# Side-chain substitutions in a nanobody against a Siphonobacter DUF2383 protein

A lysine stood out on an otherwise largely acidic stretch of helix in the target, a DUF2383 domain-containing protein from Siphonobacter. Beside it lay a nonpolar patch of glycine, valine and leucine. Every structure and outcome here reflects a computational model's view of the interface, not a laboratory measurement.

Target sequence: MATEMENLIDQLDLLVKINIDRTNGYTVAARDVEDPQLKVLFEKLGKESEDFAEDLGEVLKKYKQTPPETGTTAARFHQFWIDIKEKLLGKDRDAILSSCEAGDETALATYTEALAHDKIQTLPGLQVLLEGQQTIIAQDLLLIQSLRKEEKNISQA

Starting nanobody: QLQLVESGGGLVQAGGSLRLSCTASGFKEVMGWFRQGPGKEREFVASIYWNGGNTNYADSVKGRFTISRDNAKNTLYLQMNSLKSEDTAVYYCAAILILETPSTSDEEEYDYWGKGTRVTVSS

Computed backbone of the complex, before any changes:
């Protein structure tokens, strides 16, 4: 039977992998998107997730674990980032942003799941770290959603 | 990857002021400044918690230096006033990702370090 700490460590491991997936997805998107404002945004978001993965990796090392160096292998966690290259080839701005939105929603849900572990209540520094990263991704999601709303308003004309 | 990047160092006359900046990559529970003068060991200068409270200062800088952070910009500041020749040093931004002990003056507790920015105080 896995302990509460072992279950939390597994969840932290998943958060590292999710952030590696997010890094890779936004890095590809930043490279290939034509809109210069989106390119700048996607570069920022990719760097952000890279730094989140590094920080979570340092937490795992403090718990005597080897952090993952690659993303998730389960399609349910990174399917949206896999598809983003195809959407970039189609040059559909809303389809690209839709993939970003879905990926960010998956990341947020994974943070919520980690924060729901009872063990987190005894680790206030970790709780603050996870809540901070989650808050930043939530702000990113709101921005992505607002950009999608602007795109729909323009195309209705 | 550089987690912390300092700027703002330079040459300043004694009695003058200088403001150092450090941009962080993401959340850090504690951020702080250390310095290393010529031929000396690196020493603690100041630290601050993520919420802007719980500031600590080395006795040698108390009342002259002010640490602050702007979390919207992920930026740490050190306002240095009434500078003295003994403040000449390389100043390092440092951060504790998750604080495990109550001490924030021990450099061994800091997980991330900048490359440093040089401050020279002339007479």
């Amino acid at each position: 039977m896995a302990t509460e700490m072992e279950n939390l460590i597994d969840q932290l491991d998943l958060l590292v992998k999710i952030n590696i997936d997010r890094t890779n997805g936004y890095t590809v998107a930043a490279r290939d998107v034509e809109d210069p404002q989106l390119k700048v945004l996607f570069e920022k978001l990719g760097k952000e997730s890279e730094d989140f993965a590094e920080d979570l990796g340092e937490v795992l090392k403090k718990y005597k674990q080897t952090p993952p160096e690659t993303g998730t292998t389960a399609a349910r966690f990174h399917q949206f980032w896999i598809d983003i290259k195809e959407k970039l080839l189609g040059k559909d701005r809303d389809a690209i942003l839709s993939s970003c939105e879905a990926g960010d929603e998956t990341a947020l849900a994974t943070y919520t799941e980690a924060l729901a572990h009872d063990k987190i209540q005894t680790l206030p520094g970790l709780q603050v770290l996870l809540e901070g990263q989650q808050t930043i991704i939530a702000q990113d999601l709101l921005l992505i959603q607002s950009l999608r709303k602007e795109e729909k308003n323009i195309s209705q004309a | 990857q550089l987690q912390l990047v300092e700027s703002g160092g330079g040459l300043v006359q004694a009695g003058g002021s200088l403001r150092l900046s450090c941009t962080a990559s993401g959340f850090k529970e504690v951020m702080g400044w250390f310095r290393q003068g010529p031929g000396k060991e690196r020493e603690f200068v100041a630290s601050i918690y993520w919420n802007g409270g719980n500031t600590n200062y080395a006795d040698s800088v108390k009342g002259r230096f002010t640490i602050s952070r702007d979390n919207a910009k992920n930026t740490l500041y050190l306002q240095m006033n009434s500078l003295k020749s003994e403040d000449t040093a390389v100043y390092y931004c440092a951060a504790i990702l998750i604080l495990e002990t109550p001490s924030t003056s021990d450099e061994e507790e800091y997980d991330y370090w900048g490359k440093g920015t040089r401050v020279t105080v002339s007479s």

Residues are numbered sequentially along each chain, without an antibody numbering scheme. Initially, target K62 formed a salt bridge with binder D111 and a hydrogen bond with the backbone of binder I98. Binder F27, W50, L97 and I98 covered the target's G125, V128 and L129, while binder Q3, K28 and Y112 made polar contacts along the acidic helix. A script chose the substitutions and applied them to the running best, at first the starting design.

## 1. F27W/D111W

The F27W/D111W variant was predicted to bind less tightly than the running best. Binder F27 had rested against target V128 and L129, and binder D111 had paired with target K62. Neither tryptophan could be placed reliably, so crowding and loss of the salt bridge both remained possible causes.

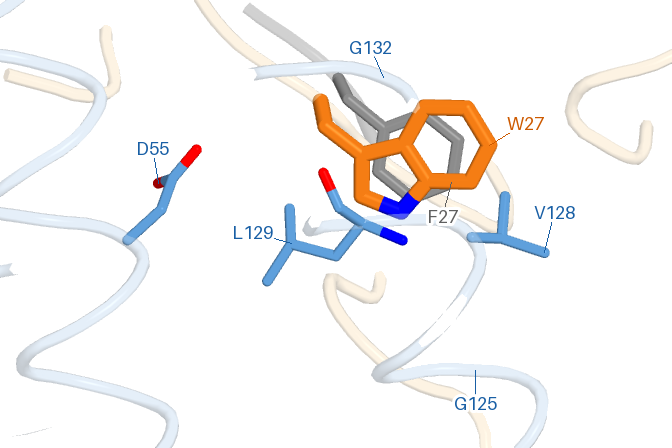
F27W, overlaid on the earlier pose, with the old side chain gray, the new one orange and target D55, G125, V128, L129 and G132 blue. Each close-up shows one of several predicted models, with close polar atoms joined by dashes; the text follows the consensus of the predictions, so the two can differ.

## 2. L97F/I98D

Carrying L97F/I98D, the binder formed a much weaker modelled interaction than the running best. Its L97 had lain against target D55 and L129, and its I98 against target G125 and L129. No dependable pose emerged. Burying a carboxylate against nonpolar surface is costly, although the bulkier phenylalanine may also have contributed.

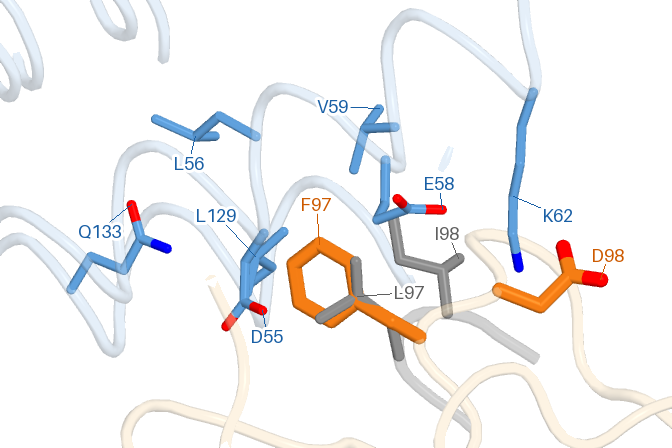
L97F/I98D, overlaid on the earlier pose, with target D55, L56, E58, V59, K62, L129 and Q133.

## 3. I98W

When I98W was applied, predicted binding weakened sharply. Binder I98 had fitted against target G125, whose lack of a side chain permits close approach. The new contacts were uncertain, but the indole may have been too large for that space.

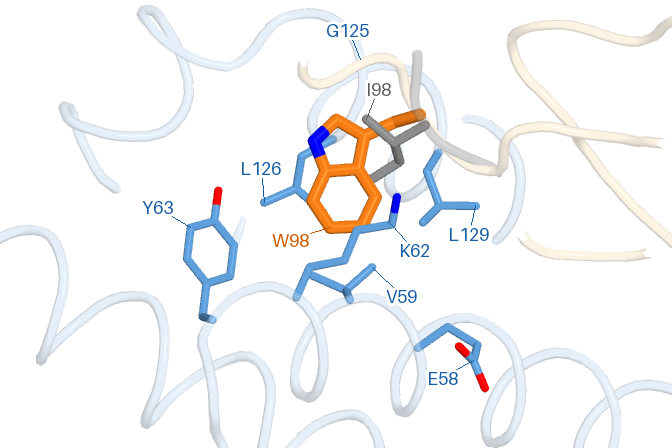
I98W with target E58, V59, K62, Y63, G125, L126 and L129.

## 4. D111N/Y112D

Against the target, the D111N/Y112D form was predicted to perform far worse than the running best. Binder Y112 had hydrogen-bonded to target D55 and leaned on target E58. The variant had no reliable placement. Plausibly, the new aspartate was repelled by these acids, while asparagine gave up the charge pairing with target K62.

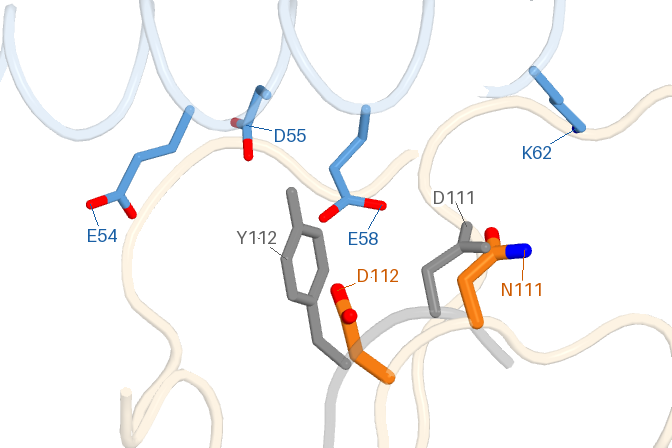
D111N/Y112D with target E54, D55, E58 and K62.

## 5. I98S

The I98S mutant looked like a step backward in predicted binding. Serine could in principle keep the backbone hydrogen bond to target K62, but offers little to cover target G125 and L129. Lost nonpolar contact was a likely cause, though the pose was too uncertain to show it.

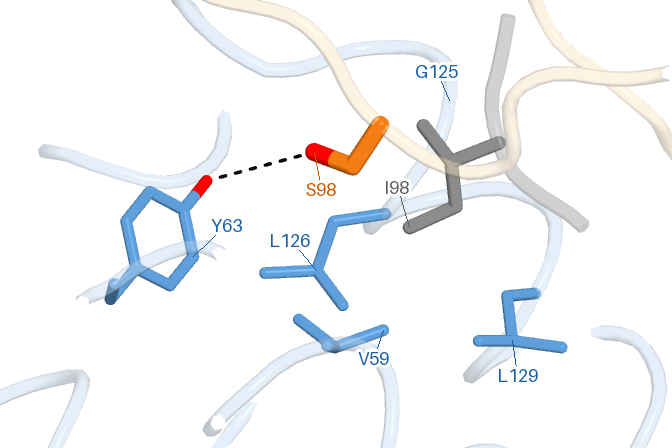
I98S with target V59, Y63, G125, L126 and L129.

## 6. E100Q/D111L

With E100Q/D111L, computed binding went down steeply. Binder E100 had only grazed target K62, whereas binder D111 had formed the salt bridge. The new contacts were unresolved, but removing both negative charges may have left the lysine without a partner.

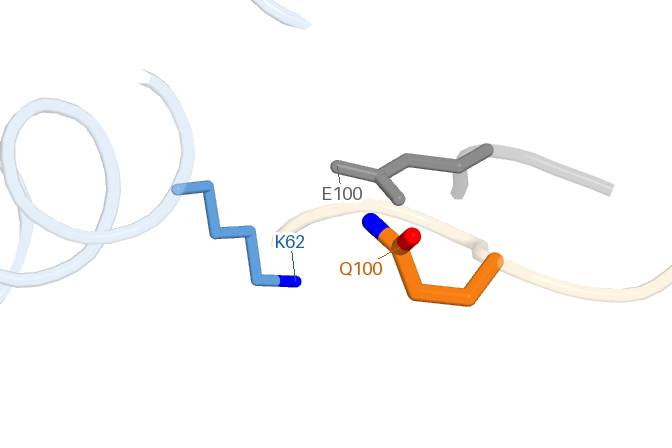
E100Q with target K62.

## 7. L97P/I98L

The L97P/I98L variant was expected to bind far less tightly than the running best. Both original binder residues had touched target L129, and neither replacement could be located with confidence. Proline may have distorted the backbone that bonded to target K62, or leucine's different branching may have fitted poorly.

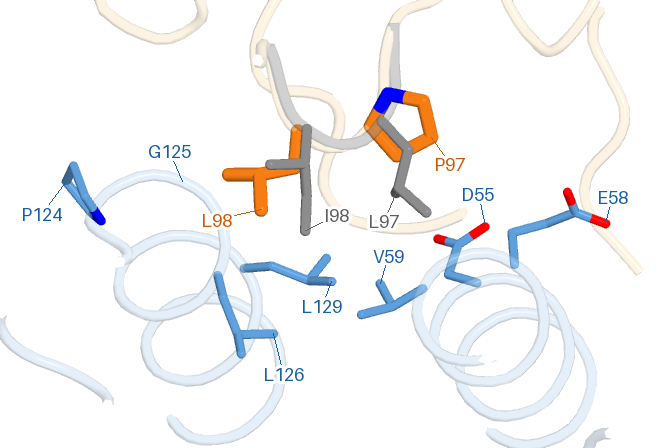
L97P/I98L, overlaid on the earlier pose, with target D55, E58, V59, P124, G125, L126 and L129.

## 8. L97F/Y112W

Carrying L97F/Y112W, the binder formed a predicted interaction far weaker than that of the running best. Its L97 and Y112 had both met target D55. Enlarging them together may have crowded that helix, and tryptophan also lacks tyrosine's hydroxyl. No trustworthy pose was available to distinguish these explanations.

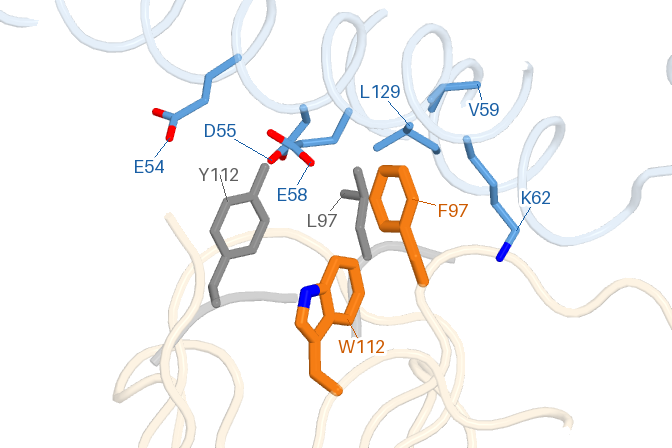
L97F/Y112W with target E54, D55, E58, V59, K62 and L129.

## 9. I98V

When I98V was applied, modelled binding weakened. Valine keeps isoleucine's branching but is one carbon smaller, so it perhaps filled the space beside target G125 and L129 incompletely. Its contacts were undetermined, but the losses with serine and tryptophan also suggested a narrow size preference.

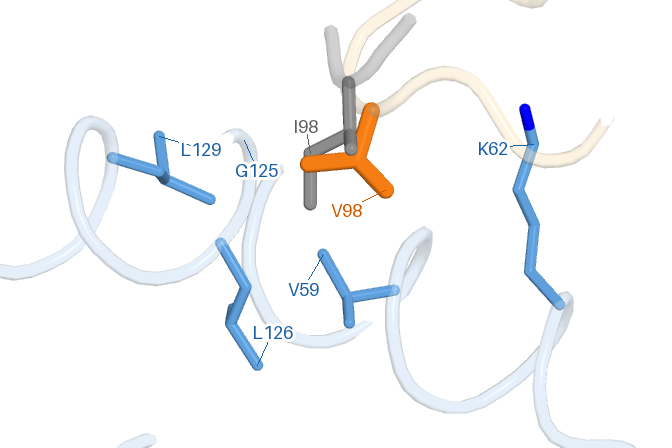
I98V with target V59, K62, G125, L126 and L129.

## 10. W50E

The W50E form performed on a par with the running best in the prediction and was not carried forward. Binder W50 had touched target V128, whereas the glutamate found no consistent partner. Elsewhere, binder Q3 lost its contacts with target E54 and D55, and binder D111 approached the like charge of target E58. In possible compensation, target E54 gained a hydrogen bond from the binder's L2 backbone and contact with its Y112.

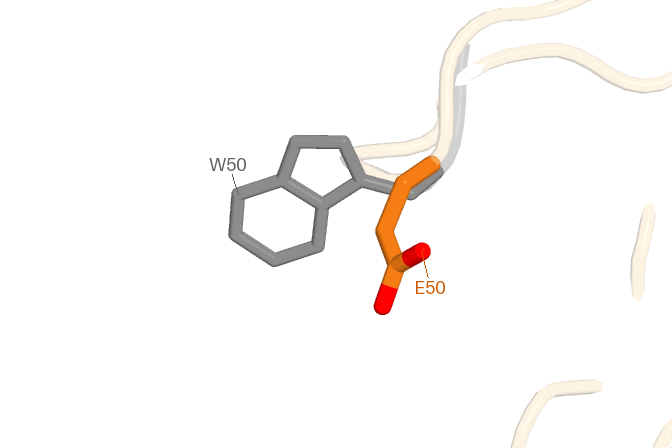
W50E, with the old binder overlaid on the new pose and no target residue near enough to draw.

## 11. Y112I

The Y112I mutant looked like a setback for predicted affinity. Isoleucine lacks the ring and hydroxyl of binder Y112, which had engaged target E58 and D55. Losing those contacts probably mattered, although the variant's position remained unclear.

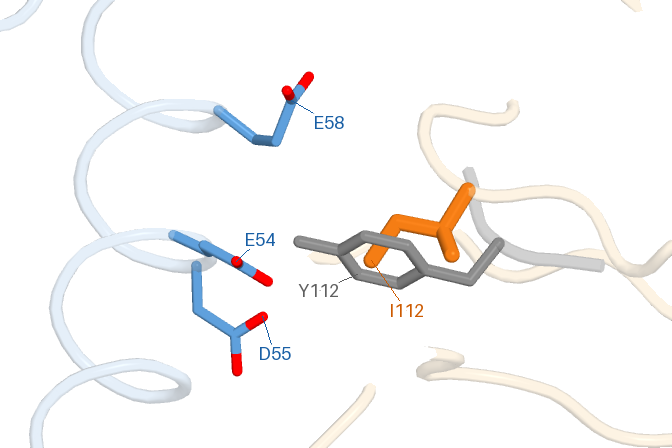
Y112I with target E54, D55 and E58.

## 12. D111A/Y112F

With D111A/Y112F, predicted binding went down. The binder kept an aromatic ring at 112 but lost the groups suited to bonding with target K62 and D55. No convincing pose resulted, and either loss could have been responsible.

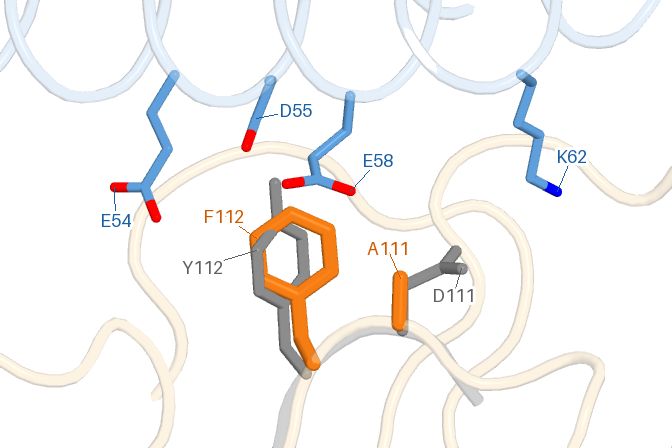
D111A/Y112F with target E54, D55, E58 and K62.

## 13. E29S

The E29S variant was predicted to bind much more tightly than the running best, and replaced it. Binder E29 had only brushed target G125, and serine made similarly faint contact with target V128, so local contacts did not explain the gain. The effect may have been indirect: binder F27 gained a backbone hydrogen bond to target D55 and contact with target G132, although binder Q1 and Q3 lost some contacts.

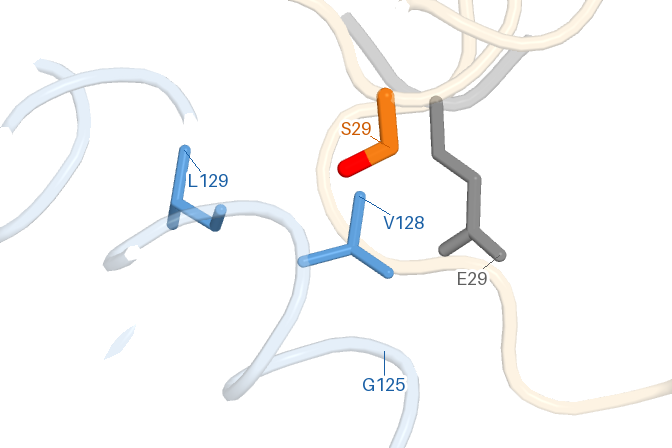
E29S with target G125, V128 and L129.

## 14. S29E/N51F

Carrying S29E/N51F, the binder formed a stronger predicted interaction than the E29S design and became the running best. Binder N51 had made no lasting contact, but F51 lay against target V128, a natural nonpolar partner for its ring. The restored binder E29 touched target G125 and hydrogen-bonded to its backbone.

The pose also shifted. Binder F27 left target V128 and G132 to rest on target D55 and G125, the binder's Q1 backbone bonded to target E58, and binder K28 lost its salt bridge with target D55. The new ring may have favored this arrangement.

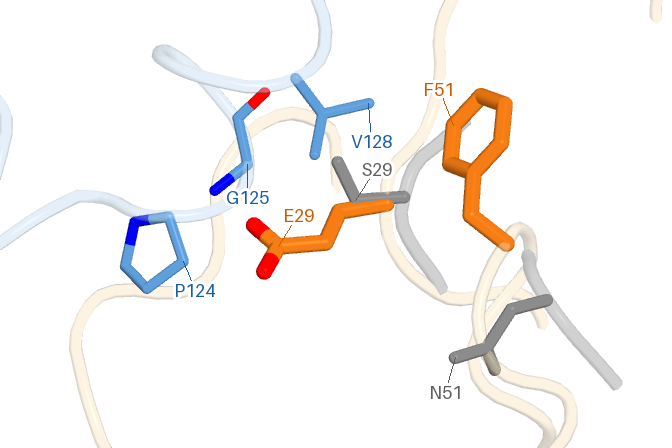
S29E/N51F, with the old binder overlaid on the new pose, beside target P124, G125 and V128.

## 15. F27V/L99I

When F27V/L99I was applied, computed binding weakened greatly, and neither substitution was kept. Binder F27 had spanned target D55, G125 and L129, while binder L99 had scarcely reached target L123. Loss of the ring seemed the likelier cause, but the pose was unreliable and neither substitution was tested alone.

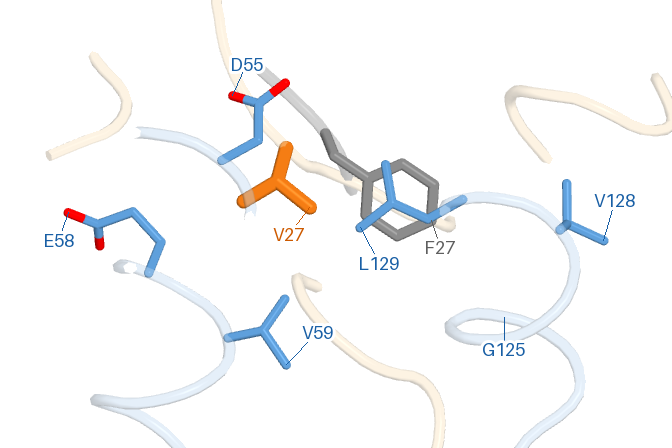
F27V with target D55, E58, V59, G125, V128 and L129.

## The resulting design and the target's preferences

The best design overall was variant 14: QLQLVESGGGLVQAGGSLRLSCTASGFKEVMGWFRQGPGKEREFVASIYWFGGNTNYADSVKGRFTISRDNAKNTLYLQMNSLKSEDTAVYYCAAILILETPSTSDEEEYDYWGKGTRVTVSS

Because position 29 had reverted, it differed from the start only by N51F. That substitution therefore accounted for its much stronger predicted binding relative to the start. The interface was modelled with moderate confidence.

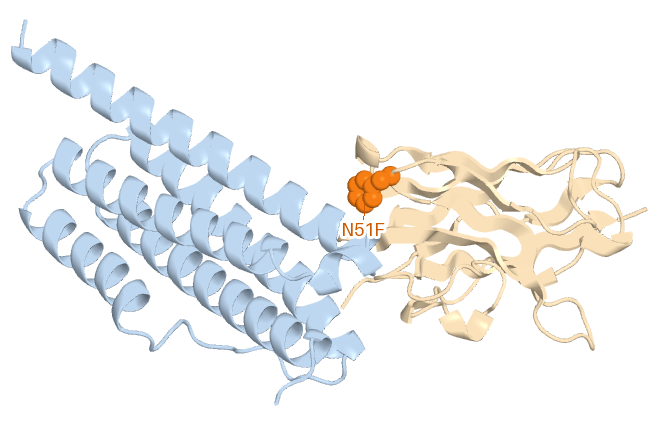
The final complex, with the target pale blue, the binder pale orange and the side chain changed by N51F as orange spheres.

The predictions favored nonpolar cover for the target's G125, V128 and L129, supplied by phenylalanines at binder positions 27 and 51 and isoleucine at 98. In the final pose, binder I98 sat among target V59, K62, L123, G125 and L126, with binder L97 alongside on target E58, V59 and K62. Around this core, the favored design kept polar partners: binder D111 for target K62, binder Y112 for target E58 and binder E100 for target Y63. Binder position 50 tolerated glutamate in the starting design, and position 29 carried serine in one improved design and glutamate in the other.

The predictions disfavored larger, smaller or polar residues at binder position 98, and isoleucine in place of its Y112. Variants that removed the binder's charge at 111 or replaced its F27 or L97 also fared worse, though these changes were only tested alongside others.